Researcher: The target is large ribosomal subunit protein uL18 from Verrucomicrobiota: MKLSKKKELSQKRRWRIRKKVNGTGDRPRVCVRFTNKNIHAQCIDDEKSHTLLGIATTHSDYKDILPNVGGAEKFGSAFGSKIKGAGVSSIVFDRAGRKYHGCVKAFADALRKEGLQF

The starting nanobody, numbered sequentially like the target, is: QVKLQESGGGLVQPGGSLRLSCASSVPLSSFFHRGWYRQAPGKQRELVAGIFSSGGTDYADSVKGRFTISRDDAKNTVFLQMNSLTTEDTAVYYCNAVQLYGYDVDKYWGQGTQVTVSS

Predicted complex (target, then binder):
């Protein structure tokens, strides 16, 4: 059963348009975060302040993917395929909040190999 | 249960036009993306045109300027107007719709409608 999508959405909250990166419903923002044990990624519509898709290595489908260069490639391929499957071909890749590193590059390269434009 | 039904396919001469329709059993607002894909014999299924819930549209390069995707929310129907058809447009055309739920992407497909462009 699927409830209304309104259960979490604030009615009167103001949101801030990010100065550096702004995603839309048809060209969403993709961000990735590497922790010591996990990888998290989101596909976000900033105009609606809404996460369209998420993926994380804490989920059973991805629990064997390690937060290293090889894992970043595998995780990026998985998320890229999911984004393409949703009909999205163009994204805005957000590197903010993380130093550029081989993992971030491997993730981004995997997204490009799946056919995403950015 | 979501059901998609295509109509409007058929045989047409080069340079002709066709209009495909895809009726949905549920409101179009429940979808993130709706679109048309096509599959020619021996080829992979490819996106032809799509329309997002935002209203944004996307087209394959091979159809830009000739095809137009549109919708009628009151009739729960998505359309593909195909003009200036060539034999390269011959394929089975499939209606597709997508719903998003957190980690899940639910995809729905129609049964397909044949478009044949031939003298």
């Amino acid at each position: 059963m699927k409830l209304s999508k309104k259960k979490e959405l604030s009615q009167k909250r103001r949101w801030r348009i990010r100065k550096k990166v702004n995603g839309t419903g048809d060209r969403p923002r993709v961000c990735v975060r590497f922790t010591n044990k996990n990888i998290h990624a989101q596909c976000i519509d900033d105009e609606k302040s809404h996460t369209l898709l998420g993926i994380a290595t804490t989920h059973s489908d991805y629990k064997d993917i390690l937060p290293n260069v090889g894992g970043a490639e595998k995780f990026g391929s998985a998320f890229g395929s999911k984004i393409k499957g949703a009909g999205v071909s163009s994204i805005v890749f957000d590197r903010a909040g993380r130093k550029y590193h081989g993992c971030v590059k491997a993730f981004a390269d995997a997204l490009r190999k799946e056919g995403l434009q950015f | 249960q979501v059901k998609l039904q295509e109509s409007g396919g058929g045989l047409v001469q080069p340079g002709g036009s066709l209009r495909l329709s895809c009726a949905s059993s549920v409101p179009l607002s429940s979808f993130f993306h709706r679109g048309w894909y096509r599959q020619a014999p021996g080829k992979q299924r490819e996106l032809v045109a799509g329309i997002f819930s935002s209203g944004g549209t996307d087209y394959a390069d091979s159809v830009k300027g000739r095809f137009t995707i549109s919708r009628d929310d009151a009739k729960n129907t998505v359309f593909l107007q195909m003009n200036s058809l060539t034999t390269e447009d011959t394929a089975v055309y499939y209606c597709n719709a997508v719903q998003l739920y957190g980690y899940d992407v639910d995809k729905y497909w129609g049964q397909g409608t044949q478009v044949t462009v031939s003298s």

Modeller: All structures and binding effects here are computed predictions, not measurements.

Researcher: Rate F32L+S54H+D58N as a change to the nanobody's binding.

Modeller: Very harmful, most likely: no reliable pose is predicted. In the starting design, binder F32 in CDR1 rests against target G25, L52, A86 and V88. In CDR2, S54 grazes target D26 and D58 hydrogen-bonds to target S89. No single substitution can be blamed.

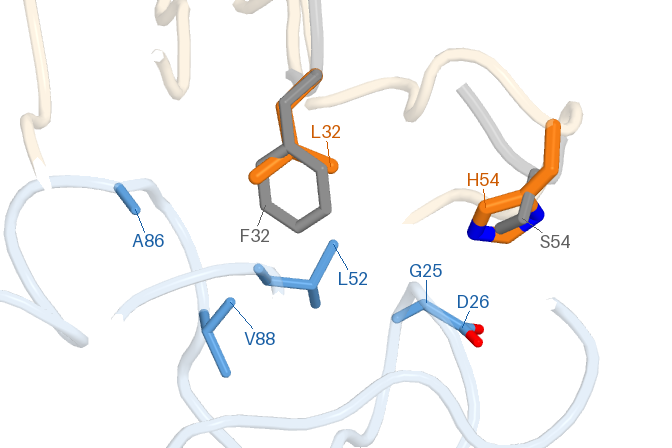
F32L and S54H overlaid on the earlier pose near target G25, D26, L52, A86 and V88, with old side chains gray, new ones orange and target residues blue. Throughout, dashed lines are the polar contacts of just the one model drawn; only those that persist from model to model count as bonds in the text.

Researcher: Tighter or looser binding after F52L+D58F?

Modeller: Much looser, by prediction, with no dependable pose. The binder gives up the CDR2 ring that covers target D26, G87 and V88, along with the side chain that bonds to S89. Either loss could matter.

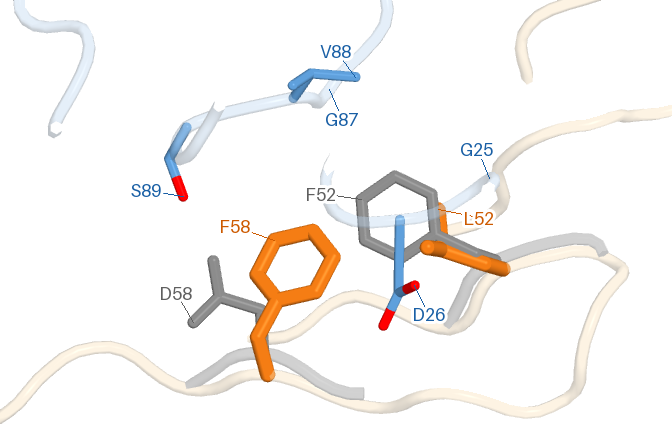
F52L and D58F overlaid on the earlier pose near target D26, G87, V88 and S89.

Researcher: Is H33N+L100A likely to harm binding?

Modeller: Yes, severely; the model cannot place this variant with confidence. Binder H33 in CDR1 lies against target G87, and L100 in CDR3 against the target's strand residues L52 and L53. Shrinking both plausibly removes too much contact surface.

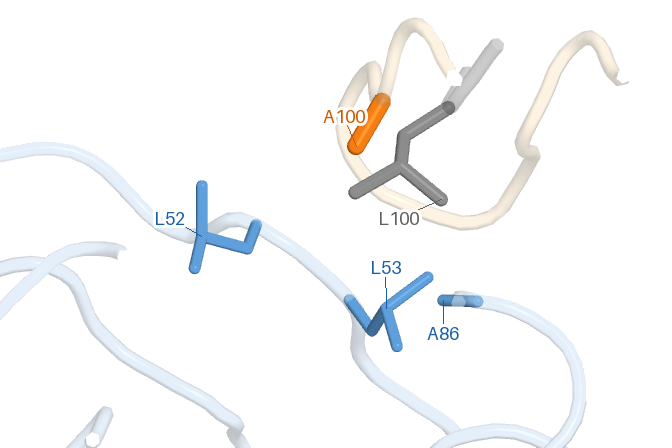
L100A beside target L52, L53 and A86.

Researcher: How would you rate F32Y?

Modeller: Beneficial, most likely, and it becomes the best design so far. Tyrosine keeps the ring's contacts with target G25, L52, A86 and V88 and adds a hydrogen bond to the G25 backbone. Its hydroxyl seems to find a polar partner at the edge of a greasy patch.

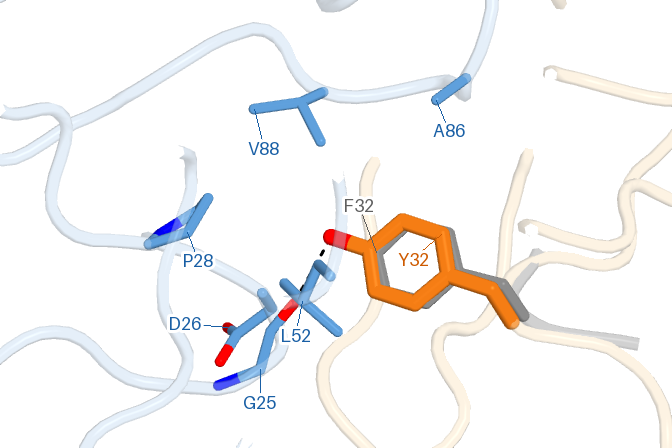
F32Y among target G25, L52, A86 and V88.

Researcher: Tighter or looser after Y32N?

Modeller: Far looser is the prediction, and no convincing pose remains. Asparagine can form hydrogen bonds, but is probably too short and polar to replace a ring against target L52, A86 and V88. Y32 stays.

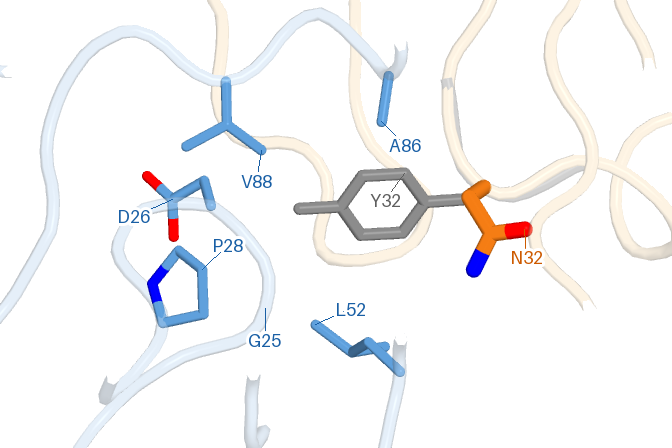
Y32N overlaid on the earlier pose near target G25, L52, A86 and V88.

Researcher: Is G102S likely to be harmful?

Modeller: No, likely neutral. This CDR3 position forms a backbone-to-backbone hydrogen bond with target G54, which serine preserves without adding a contact. The best design so far keeps glycine.

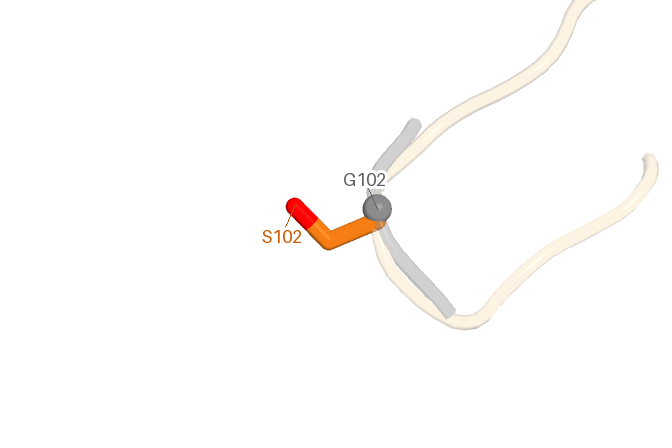
G102S, with no target residue close enough to be drawn.

Researcher: Rate H33R for binding.

Modeller: Probably beneficial, and it is carried forward. Arginine lies against target G87 as histidine does, while binder D58 loses its hydrogen bond to target S89. These contacts don't explain the gain.

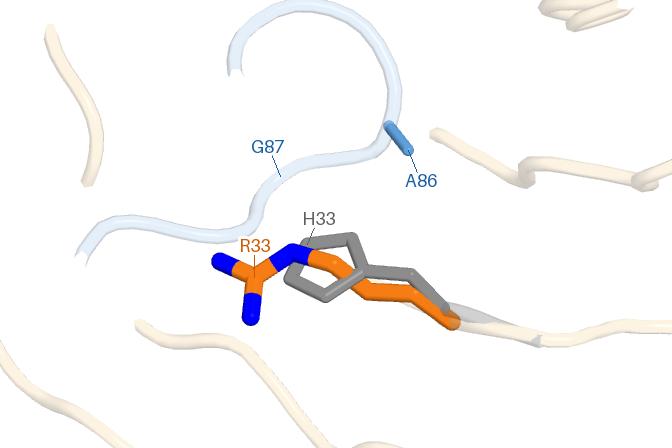
H33R beside target A86 and G87.

Researcher: Does F52W make binding tighter or looser?

Modeller: Looser, in the prediction, so F52 stays. Tryptophan still covers target D26, G87 and V88, but binder S54 loses a hydrogen bond it makes to D26 in the best design so far. The larger ring may nudge CDR2 out of position.

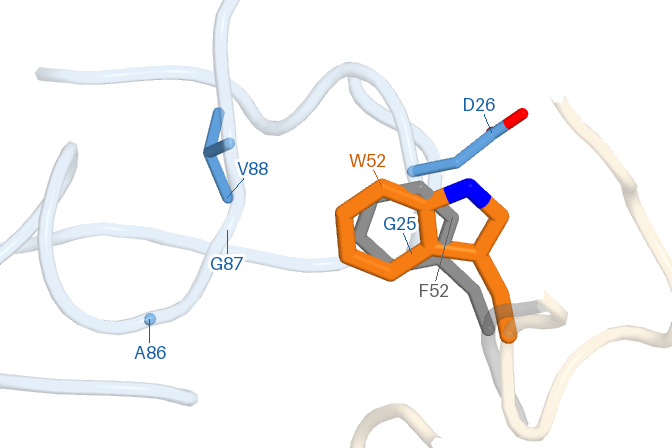
F52W near target D26, G87 and V88.

Researcher: Would Y32F+L100I+Y103F be expected to harm binding?

Modeller: Yes, greatly. Binder F32 lacks the bond to target G25, and I100 only brushes the target's L52 and L53. In CDR3, Y103 contacts target G54, I55 and H59 and has a backbone hydrogen bond with K82, whereas F103 retains only I55. Binder G102 also loses its bond to target G54. Conservative-looking swaps together appear to loosen CDR3's hold on the strand, though their shares are unknown.

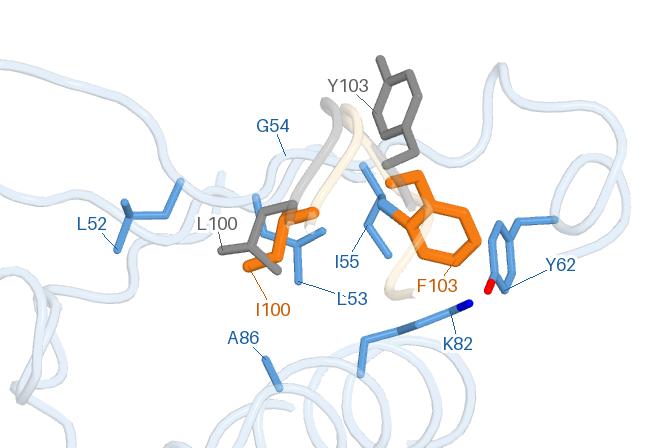
Y103F and L100I near target L52, L53, G54, I55 and K82.

Researcher: What is your rating for Y32E+F52Y+S53E?

Modeller: Most likely very harmful, with no trustworthy pose. Binder position 32 trades its ring for a charge beside hydrophobic target residues, position 52 gains a hydroxyl, and CDR2 position 53, which only skims target K48, turns acidic. The first is a plausible culprit, but isn't isolated.

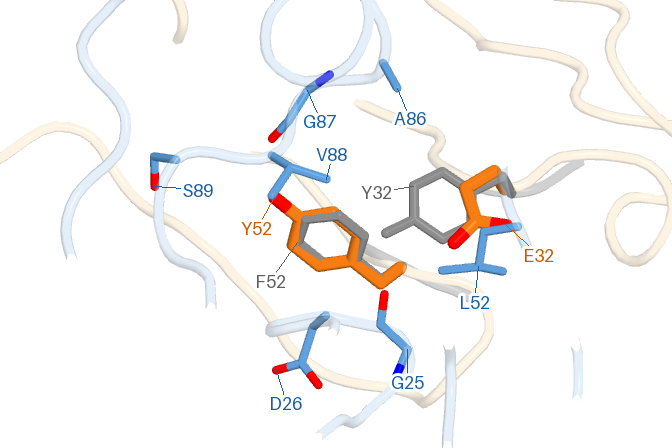
Y32E and F52Y overlaid on the earlier pose near target G25, D26, L52, G87 and V88.

Researcher: Tighter or looser with S54N+D58N?

Modeller: Predicted tighter, making this the best design so far. Binder N54 keeps serine's contact with target G25 and bond to D26, and also nestles against D26. Where D58 has no stable contact, N58 bonds to target S89 and the G87 backbone, perhaps because an amide can donate hydrogen bonds where a carboxylate cannot. The pair gains even though Y32 slips off target A86 and F52 off G87, so D58N need not be the fault in the first variant.

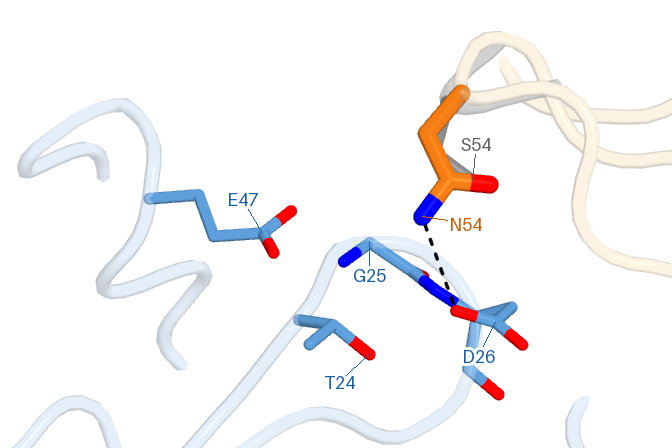
S54N beside target T24, G25, D26 and E47.

Researcher: Is N54Y likely to hurt binding?

Modeller: Yes, badly, with no credible pose predicted. The snug, hydrogen-bonded fit against target G25 and D26 probably suits a small polar side chain better than a bulky ring. N54 stays.

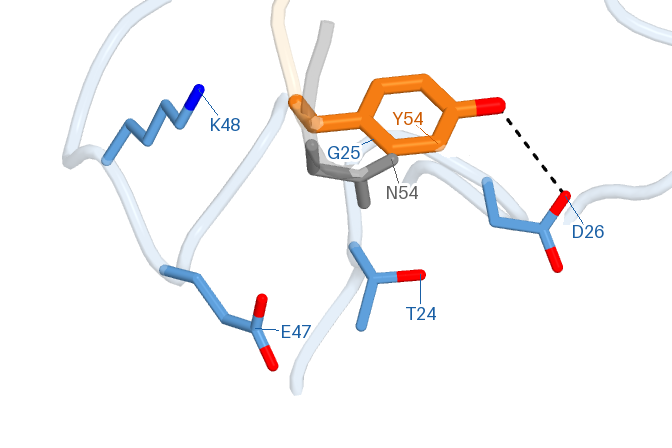
N54Y near target G25, D26, E47 and K48.

Researcher: Rate R33F+Y101D+K107Q.

Modeller: Beneficial, most likely, and all three are carried forward. Binder R33 by now bonds to the target's G87 backbone; F33 gives that up but lies across both A86 and G87. In CDR3, Q107 bonds to the backbone of target G85, which lysine merely touches, while position 101 has no lasting contact either way. Y32 regains target A86 and F52 regains G87, and Y103 trades its G54 contact for a bond to H59. The credit can't be divided.

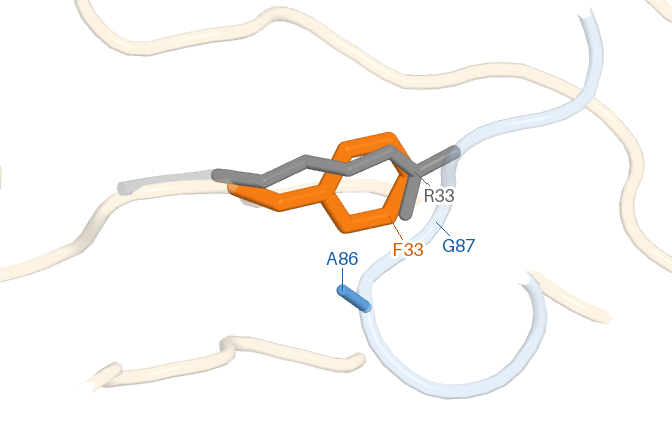
R33F beside target A86 and G87.

Researcher: Is binding tighter or looser after F33I+N58D?

Modeller: Looser, the model suggests, so neither is kept. Binder I33 hardly reaches target A86 and G87, and D58 holds S89 but loses the G87 backbone bond, consistent with needing a donor there. Y32 loses target A86, and F52 loses G87 and V88. New bonds from binder N54 to target E47 and from G102 to the target's L52 backbone apparently don't compensate.

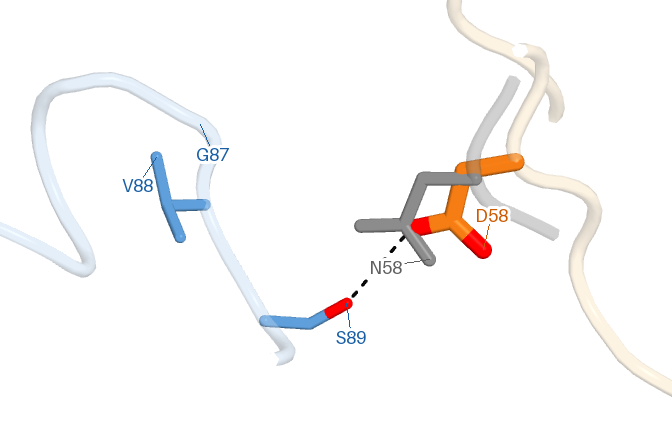
N58D near target G87, V88 and S89.

Researcher: Is Y32L likely to be harmful?

Modeller: Yes, likely harmful, so tyrosine stays. Leucine only grazes target G25, L52 and A86, losing V88 and the hydrogen bond, and binder N54 comes away from G25. Hydrophobicity alone seems insufficient without the ring's reach and shape.

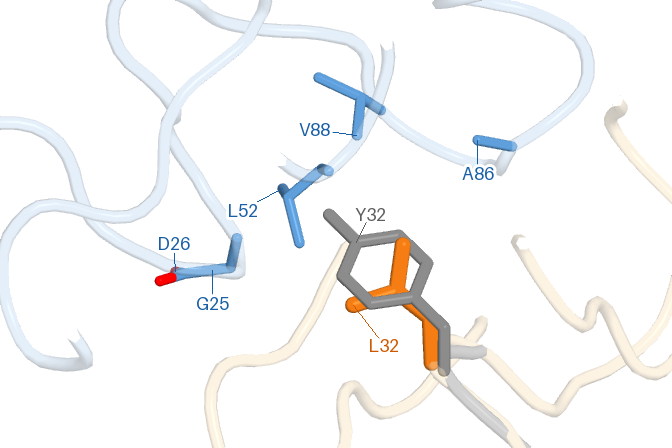
Y32L among target G25, L52, A86 and V88.

Researcher: How does Q99R rate?

Modeller: Neutral, most likely, and it isn't adopted. Neither side chain at this CDR3 position stays in touch with the target, so the added charge has no evident partner.

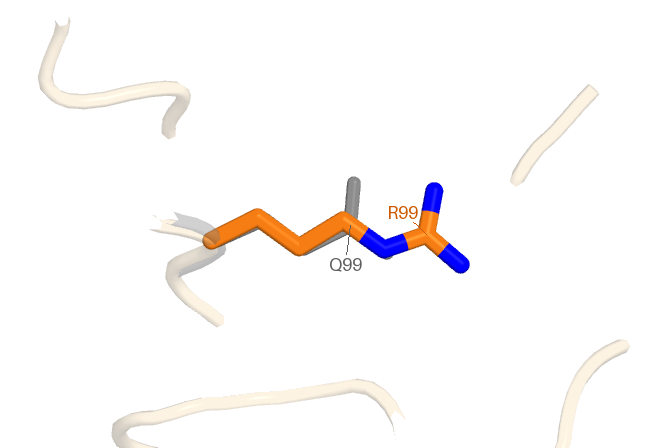
Q99R, with no target residue near enough to be drawn.

Researcher: Tighter or looser after S30G?

Modeller: Neither, really, by prediction. This CDR1 position makes no persistent target contact as serine or glycine, and S30 stays.

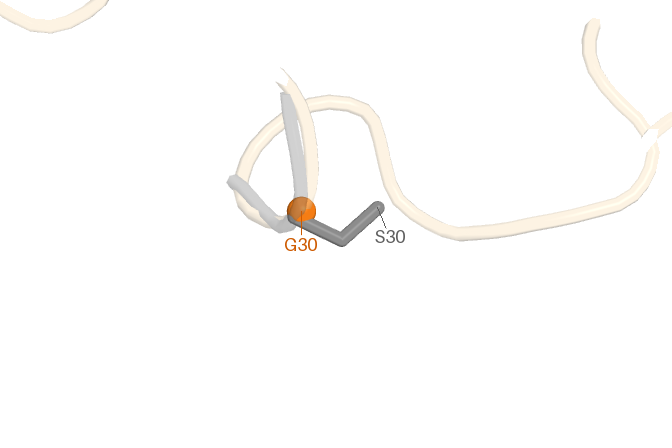
S30G, with no target residue near enough to be drawn.

Researcher: Which design is best overall?

Modeller: The one carrying F32Y+H33F+S54N+D58N+Y101D+K107Q, which has a confidently modelled interface and is predicted to bind far better than the start: QVKLQESGGGLVQPGGSLRLSCASSVPLSSFYFRGWYRQAPGKQRELVAGIFSNGGTNYADSVKGRFTISRDDAKNTVFLQMNSLTTEDTAVYYCNAVQLDGYDVDQYWGQGTQVTVSS

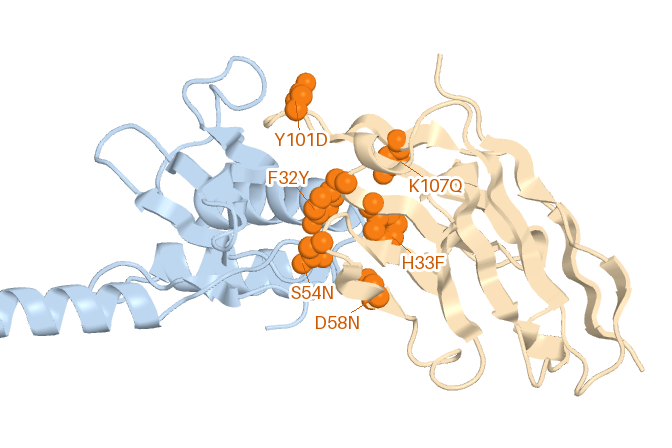
The whole final complex, with the target pale blue, the binder pale orange and side chains that differ from the start as orange spheres.

Researcher: What does this target want from a binder?

Modeller: The predictions favor rings against its small and hydrophobic residues, with hydrogen bonds to the exposed backbone nearby. The clearest case is tyrosine at binder position 32, spanning target G25, L52, A86 and V88 and bonding to G25. Phenylalanine suits position 52, over target D26, G87 and V88. Favored as parts of combinations are F33 over target A86 and G87, N54 at D26, N58 at G87 and S89, and Q107 at G85.

The modelled CDR3 supplies the rest of the grip. Binder V98, L100 and V105 provide nonpolar contact across target L52, L53 and A86, the backbone at 102 pairs with target G54, and Y103 bonds with target H59, D61 and K82. Of these, only position 102 is varied alone, and it tolerates serine.

The predictions argue against losing the ring at binder position 32, enlarging 52 to tryptophan or putting a bulky ring at 54. They also disfavor combinations that disturb L100 or Y103, while the substitutions at 30 and 99, which lack stable target contact, make little difference.